Changing a nanobody at its interface with Regulator of ribonuclease activity B

The target, Regulator of ribonuclease activity B from Aeromonas hydrophila: MSLDMQEWREETTAIVNELLADGSNPDLEYEIEHHFACQDFDLLEKAAVDLFKAGFEVTDAEEMELDDGATIFCFDATTECKLDIETIVADIAKMLPILEKYGVDYDGWGTYFQE

The starting nanobody: AVQLQASGGGFVQPGGSLRLSCAASGFTFSIYDMGWFRQAPGKEREFVSAINSRGLRTYYADSVKGRFTISRDNSKNTVYLQMNSLRAEDTATYYCARGSQFSLRGYDDPEQYGVWGQGTQVTVSS

Predicted starting complex, target first:
């Protein structure tokens, strides 16, 4: 089952701290990619529409294959911000109710390393 | 200390199979993306496969698609590479690497991986 908001705050804190410890430049803005997955394409598309209406940039869905050969559909929502824990956590808090409404899995977030 | 220990390499005939394992310790495995790279003597290290922290997204070099499968077991702090239909050109030292927690955008770029294992040798020869 998905993490709650306290658990996502802890994970986001760990990721941001590791990025900064590895030398990421704290003064730059990063493209933050939030990753979503669902086995039901129609539910995933409804979630993507609601995320777009909530102000997020969303990508087209991609089909991916799991280890056992099952199909899953994935898409991303992106934002731009500094490596700021509270900003990222606030975005997650906006997304989670939408994802729960359609049963879409939140697969965490990532960004690109920049010095 | 952060460690990645790759194992499971060996000698195999063309068309054979091997399963590599990479055991991780000293860090919170479940929040990191992981990758496999390989290097043959006299060549640059090349991307083989990557998997995101939760195991839902996987990526493969074109040369291994359909033959290799990456997987992970976060309860065992281990990432795997199942290698089927092996060919002579797959001969290399295989390295597992820990991504920078987020590196799916640069999954094939070794500079986006901050920690490396010492590797395991795979030799495919008739």

The site combines a helix carrying target E11, I15, E18 and L19, strands bearing H35 and the acidic E31, E33, D76 and D107, and a loop containing T111, Y112 and F113. The nanobody meets it with its three binding loops, CDR1 to CDR3. Numbering is sequential along each chain and follows no antibody scheme. Every structure and outcome here is computed, not measured.

1. Problem: Binder I31 rests on target A14, R54 forms a salt bridge with target E11, and F102 lies against target L19 and G110. Is there any binding penalty from I31K, R54W and F102Y together? Solution: Yes, a penalty is predicted, so the starting sequence remains the working design. No reliable pose emerges, and no single change can be blamed.

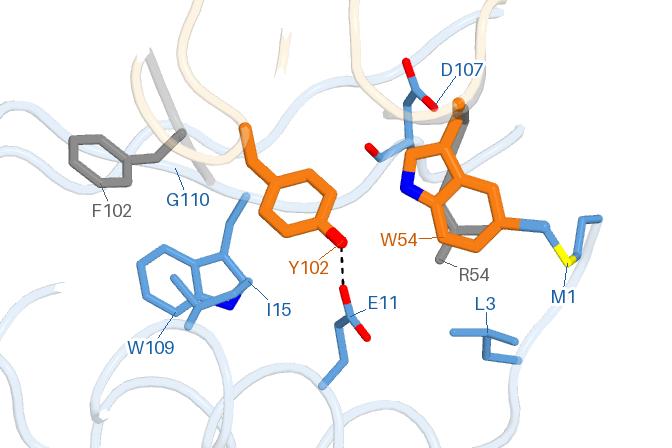
F102Y and R54W near target E11, I15, D107 and G110, with old side chains gray, new ones orange and target residues blue. Here and below, any dashes link polar atoms that lie close in one sampled model; the discussion ignores those that don't recur across predictions.

2. Problem: In CDR3, Q101 leans on target I15. Does Q101D make a better or a worse binder? Solution: Probably a worse one, by prediction, and it is set aside. The pose is uncertain, though an added negative charge may suit this acidic site poorly.

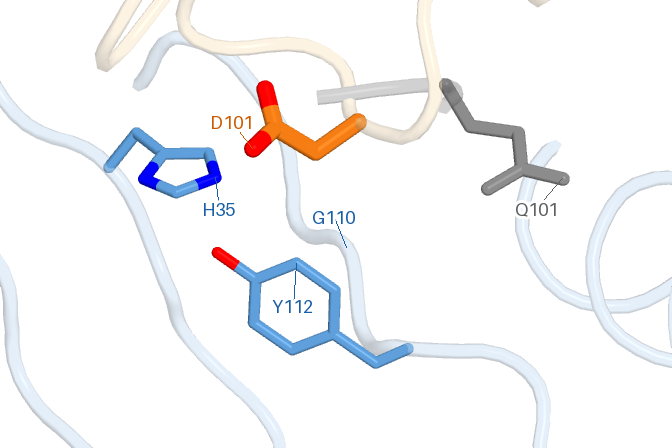
Q101D near target H35, G110 and Y112, with the old binder laid onto the new pose.

3. Problem: Binder Q112, also in CDR3, only grazes target Y112. Is Q112D an upgrade over the working design? Solution: No, it is a predicted downgrade and is dropped. The nanobody cannot be placed with confidence, so contacts offer no explanation.

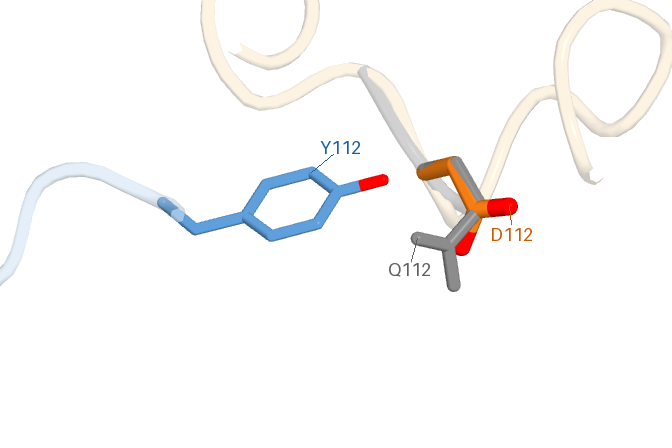
Q112D beside target Y112, with the old binder laid onto the new pose.

4. Problem: T58 in CDR2 brushes target M64 and E65, while L104 and D109 in CDR3 have no lasting contacts. Do T58K, L104R and D109I make the binder stick better? Solution: Yes, predicted binding improves greatly, and this becomes the working design. K58 forms a salt bridge with target D67, R104 bridges to target E62 and D76, and I109 settles on target Y112. Adding positive charges and removing a negative one likely complements the acidic surface, though this design cannot apportion the credit.

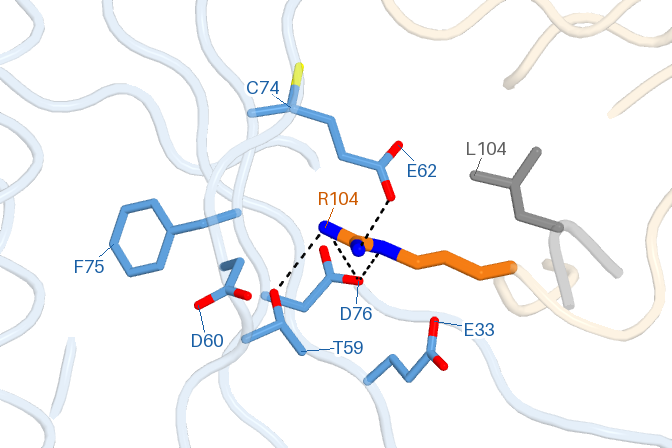
L104R among target E33, T59, E62 and D76.

5. Problem: Binder Q101 touches target I15 and shares a backbone hydrogen bond with target T111, while binder R105 pairs with target E31. With Q101Y and R105H, does binding go down? Solution: Yes, it is predicted to drop, and neither is kept. Y101 reaches further along the target helix to E18 and L19, but H105 finds no steady partner. The lost salt bridge may outweigh the extra packing.

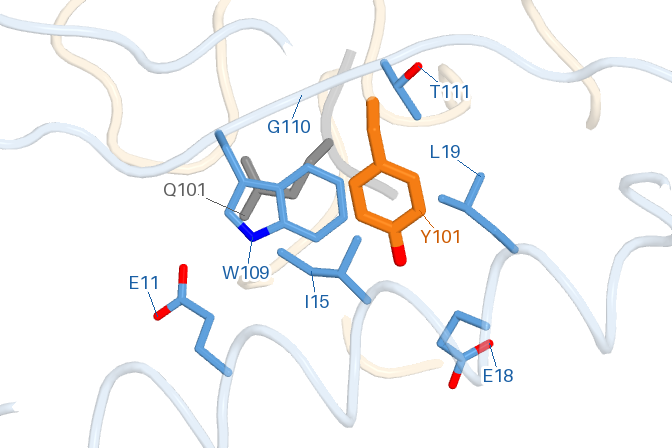
Q101Y near target I15, E18, L19 and T111.

6. Problem: In CDR3, S100 sits against target L19, and Q101 meets target I15 and T111. How do S100G and Q101D affect the favourability of binding? Solution: It falls steeply in the prediction, and both are discarded. The pose shifts, with G100 leaving target L19 and D101 hydrogen bonding to target H35 close to the acidic E33. Charge repulsion and a floppier loop could both contribute.

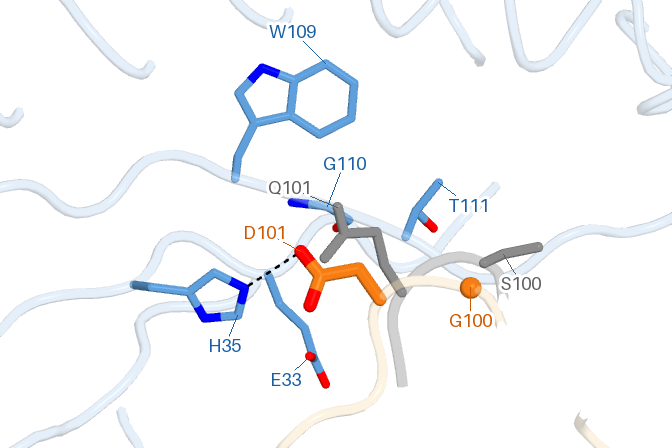
Q101D and S100G near target E33, H35 and T111, with the old binder laid onto the new pose.

7. Problem: R57 in CDR2 lies against target H35, M64 and C74, hydrogen bonds to the target backbone at F36 and F75, and pairs with target D76 and D107. Any penalty from R57T? Solution: Yes, a large predicted one, so arginine stays. T57 manages only contact with target M64 and a hydrogen bond to D107. Short, neutral threonine apparently cannot replace arginine's reach and charge.

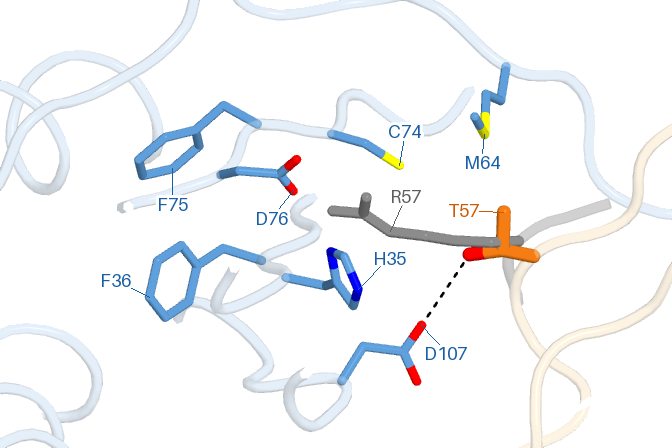
R57T among target F36, M64, F75, D76 and D107.

8. Problem: Binder Q101 meets target I15 and T111, R105 pairs with target E31, and Q112 now lies against target Y112 and F113. Do Q101D, R105K and Q112A give a better or a worse binder? Solution: A far worse one is predicted, and none is kept. In a shifted pose, D101 and K105 move onto target Y112 while A112 loses contact. CDR3 seems to lose its seating, with no single cause isolated.

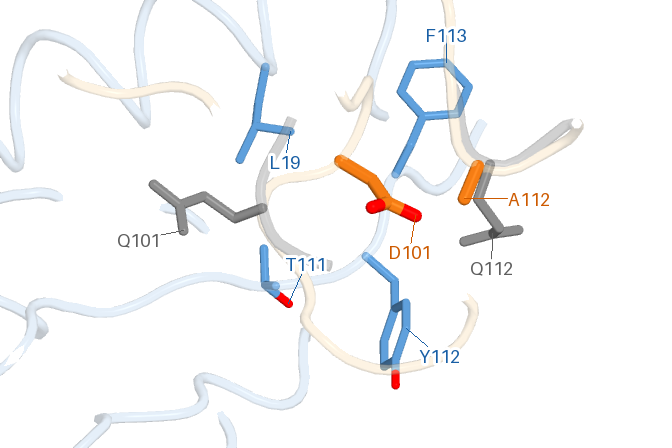
Q101D and Q112A near target T111, Y112 and F113, with the old binder laid onto the new pose.

9. Problem: Binder R104 rests on target E33 and bridges to target E62 and D76. Is the reversion R104L an upgrade? Solution: No, it is a computed downgrade, so R104 stays. Leucine keeps a backbone hydrogen bond to target E33 and touches H35, but the salt bridges vanish and the pose moves. This isolates a contribution from R104, probably through its charge.

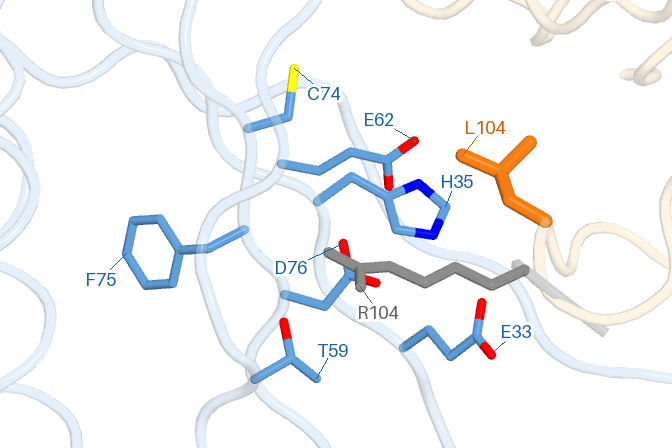
R104L among target E33, H35, E62 and D76.

10. Problem: Binder Q112 contacts target Y112 and F113, hydrogen bonding to the latter's backbone. Does Q112G make the binder stick better? Solution: No, modelled binding worsens, and glutamine stays. Glycine makes no stable contact and the pose shifts, suggesting that the glutamine side chain helps hold CDR3 against this target loop.

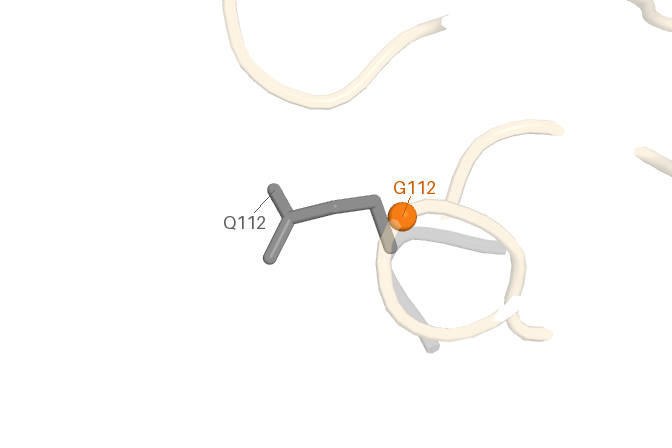
Q112G, with the old binder laid onto the new pose and no target residue close enough to draw.

11. Problem: L56 in CDR2 nestles against target A37, I72 and D107. With L56I, does binding go down? Solution: No, it rises slightly in the prediction, and I56 joins the working design. Isoleucine is similarly hydrophobic and touches the same residues, so the contacts do not explain the small gain.

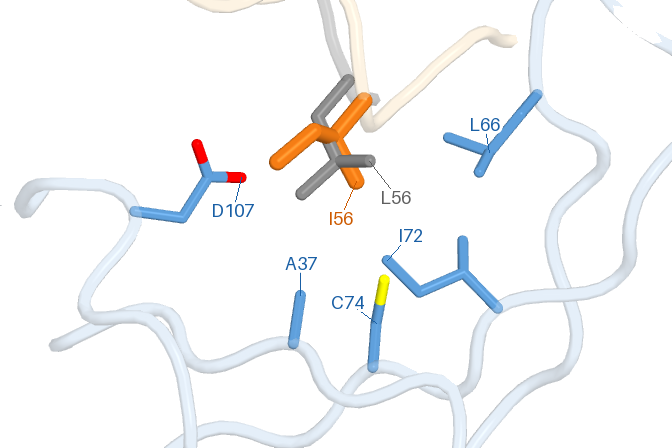
L56I near target A37, I72 and D107.

12. Problem: Binder Q112 still holds target Y112 and F113. How does Q112D affect the favourability of binding in this setting? Solution: It is predicted to fall sharply, and the change is dropped. D112 only skims target Y112. Aspartate is shorter and lacks glutamine's amide donor, which likely costs the hydrogen bond to the target F113 backbone.

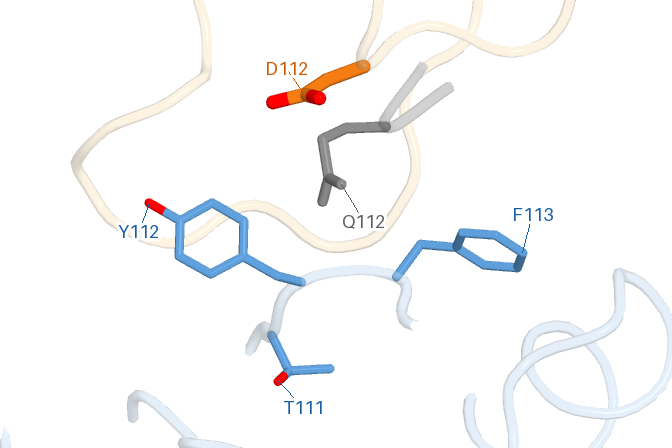
Q112D beside target T111, Y112 and F113.

13. Problem: Binder R57 bonds to the target backbone and to target D76 and D107, while G114 in CDR3 hardly reaches target D22. Any penalty from R57M with G114A? Solution: Yes, a heavy predicted penalty, and neither is kept. A114 now rests on target D22. M57 still touches target M64 and C74 but loses arginine's hydrogen bonds and salt bridges, plausibly the main cost.

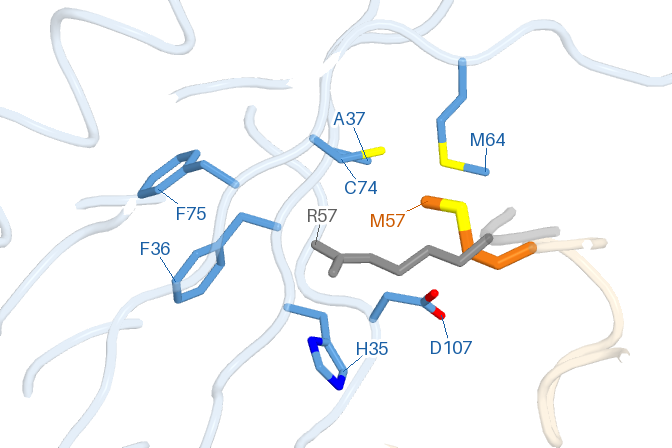
R57M among target F36, M64, C74 and D107.

14. Problem: N52 in CDR2 hydrogen bonds to target D107, and binder R105 now only brushes target Y112. Do N52L and R105K make a better or a worse binder? Solution: A better one is predicted, and both enter the working design. L52 lies against target H35, while K105 pairs with target E31 and rests on Y112. Binder Q101 and F102 also gain hydrogen bonds, to target E11 and H35 respectively. These gains seem to outweigh lost contacts with target D107, but either change could be responsible.

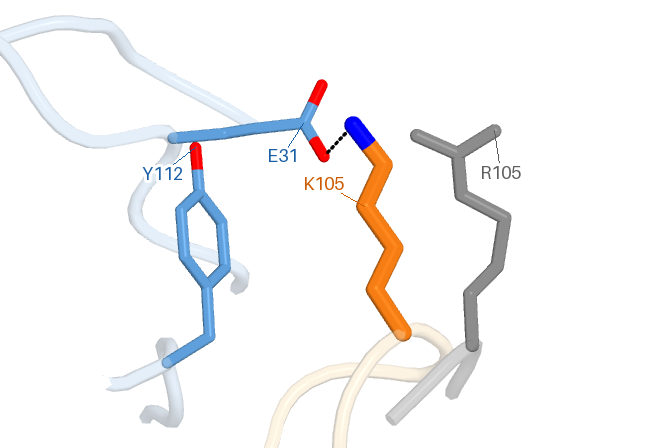
R105K beside target E31 and Y112.

15. Problem: In CDR2, R54 touches target W8 and D107 and pairs with E11, while R57 bonds to target F36, F75 and D76. Are R54F and R57M an upgrade? Solution: No, they are a large predicted downgrade and are discarded. There is no trustworthy pose to inspect, but removing positive charges that face acidic partners is a plausible cause.

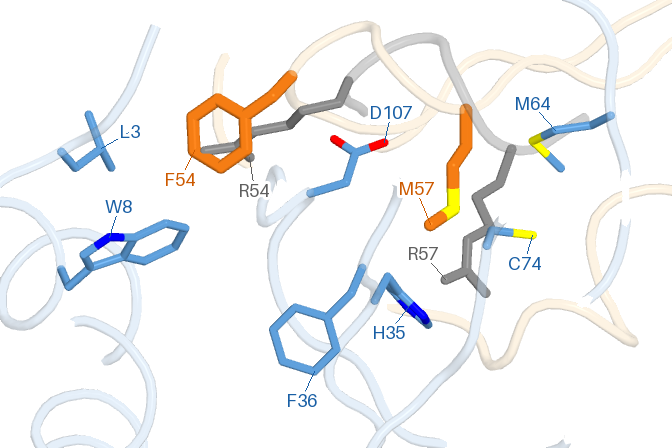
R57M and R54F near target W8, M64, C74 and D107.

16. Problem: Binder R57 and K58 pair with target D76 and D67 respectively, and binder Q112 holds target Y112 and F113. Do R57M, K58M and Q112W make the binder stick better? Solution: No, computed binding is far worse, and the working design stands. The pose shifts, the methionines make only packing contacts, and W112 finds no steady partner. Hydrophobic bulk seems a poor substitute for these polar bonds.

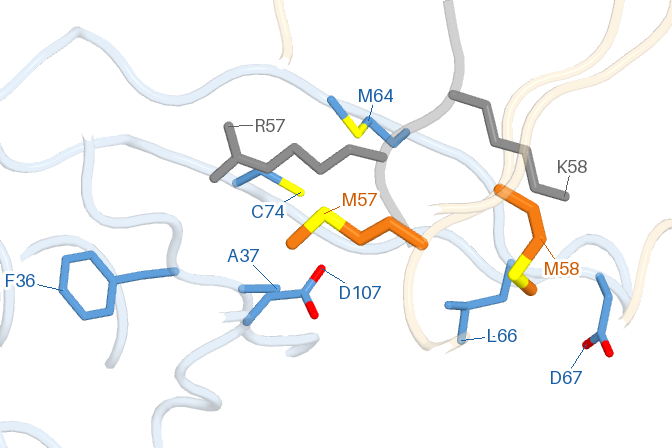
R57M and K58M near target A37, L66, D67 and C74.

17. Problem: G99 in CDR3 has no lasting target contact. With G99K, does binding go down? Solution: Yes, a steep drop is predicted, so glycine stays. K99 gains no partner, the pose moves, and binder I31, Y32 and L52 lose their contacts with target E11, I15 and H35 respectively. The effect looks indirect: the loop may need glycine's small size or backbone freedom.

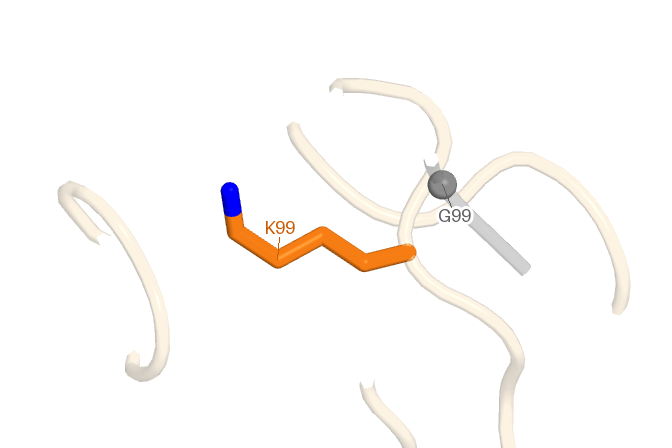
G99K, with no target residue close enough to draw.

18. Problem: Binder R54 and R98, the latter in CDR3, form salt bridges with E11 and E18 on the target helix. How do R54L and R98V affect the favourability of binding? Solution: It declines greatly in the prediction, and both arginines stay. L54 touches only target D107, and V98 disengages. Losing both charge pairs probably loosens the hold on the helix, where CDR1 also slips off target I15.

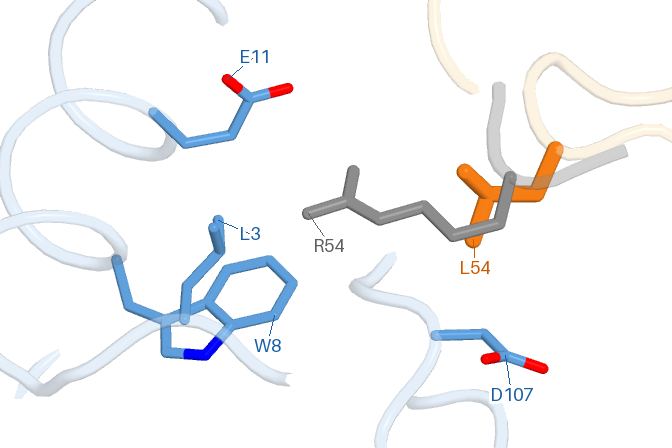
R54L near target L3, W8, E11 and D107.

19. Problem: Binder Q101 now hydrogen bonds to target E11 as well as meeting target I15 and T111. Any penalty from Q101D here? Solution: Yes, a large one is predicted, and glutamine stays. D101 retains the contacts with target I15 and T111 but puts a negative charge beside E11, likely turning an attraction into a repulsion.

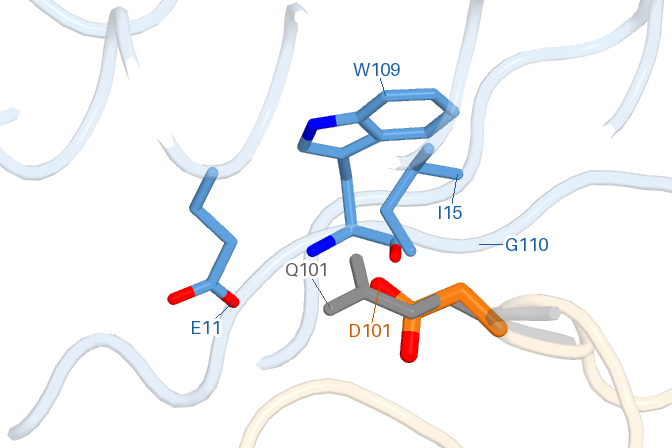
Q101D among target E11, I15, W109 and G110.

The best overall is design 14, which carries N52L, L56I, T58K, L104R, R105K and D109I. It is predicted to bind far better than the start, with a confidently modelled interface.

Its sequence: AVQLQASGGGFVQPGGSLRLSCAASGFTFSIYDMGWFRQAPGKEREFVSAILSRGIRKYYADSVKGRFTISRDNSKNTVYLQMNSLRAEDTATYYCARGSQFSRKGYDIPEQYGVWGQGTQVTVSS

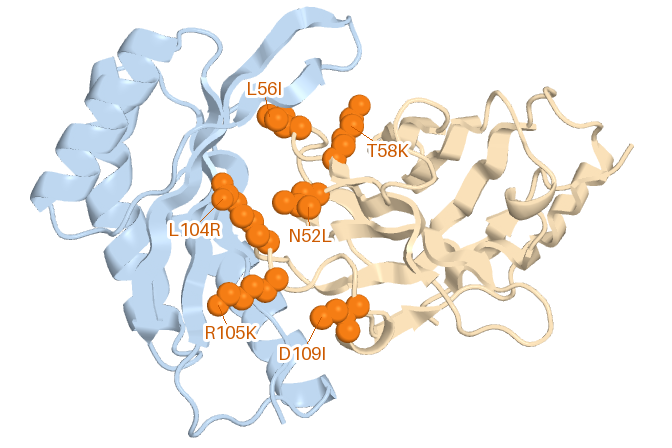
The whole final complex, with the target pale blue, the binder pale orange and side chains that differ from the start as orange spheres.

The predictions favour positive side chains placed where the target offers an acidic partner. The clearest cases are binder R57, which joins target D76 and the backbone of F36 and F75, and binder R104, which reaches target E62 and D76. Binder R54, K58, R98 and K105 pair with target E11, D67, E18 and E31 respectively, though these positions are only changed in combinations.

They also favour neutral glutamines at binder 101 and 112, hydrogen bonding to target E11 and the F113 backbone. Isoleucine has a slight edge at binder 56, beside target A37, and the hydrophobic binder residues L52 and I109 belong to improved designs without being tested alone. The predictions argue against aspartate at binder 101 or 112, trading the paired arginines for neutral side chains, and replacing binder G99 with a lysine whose charge finds no partner.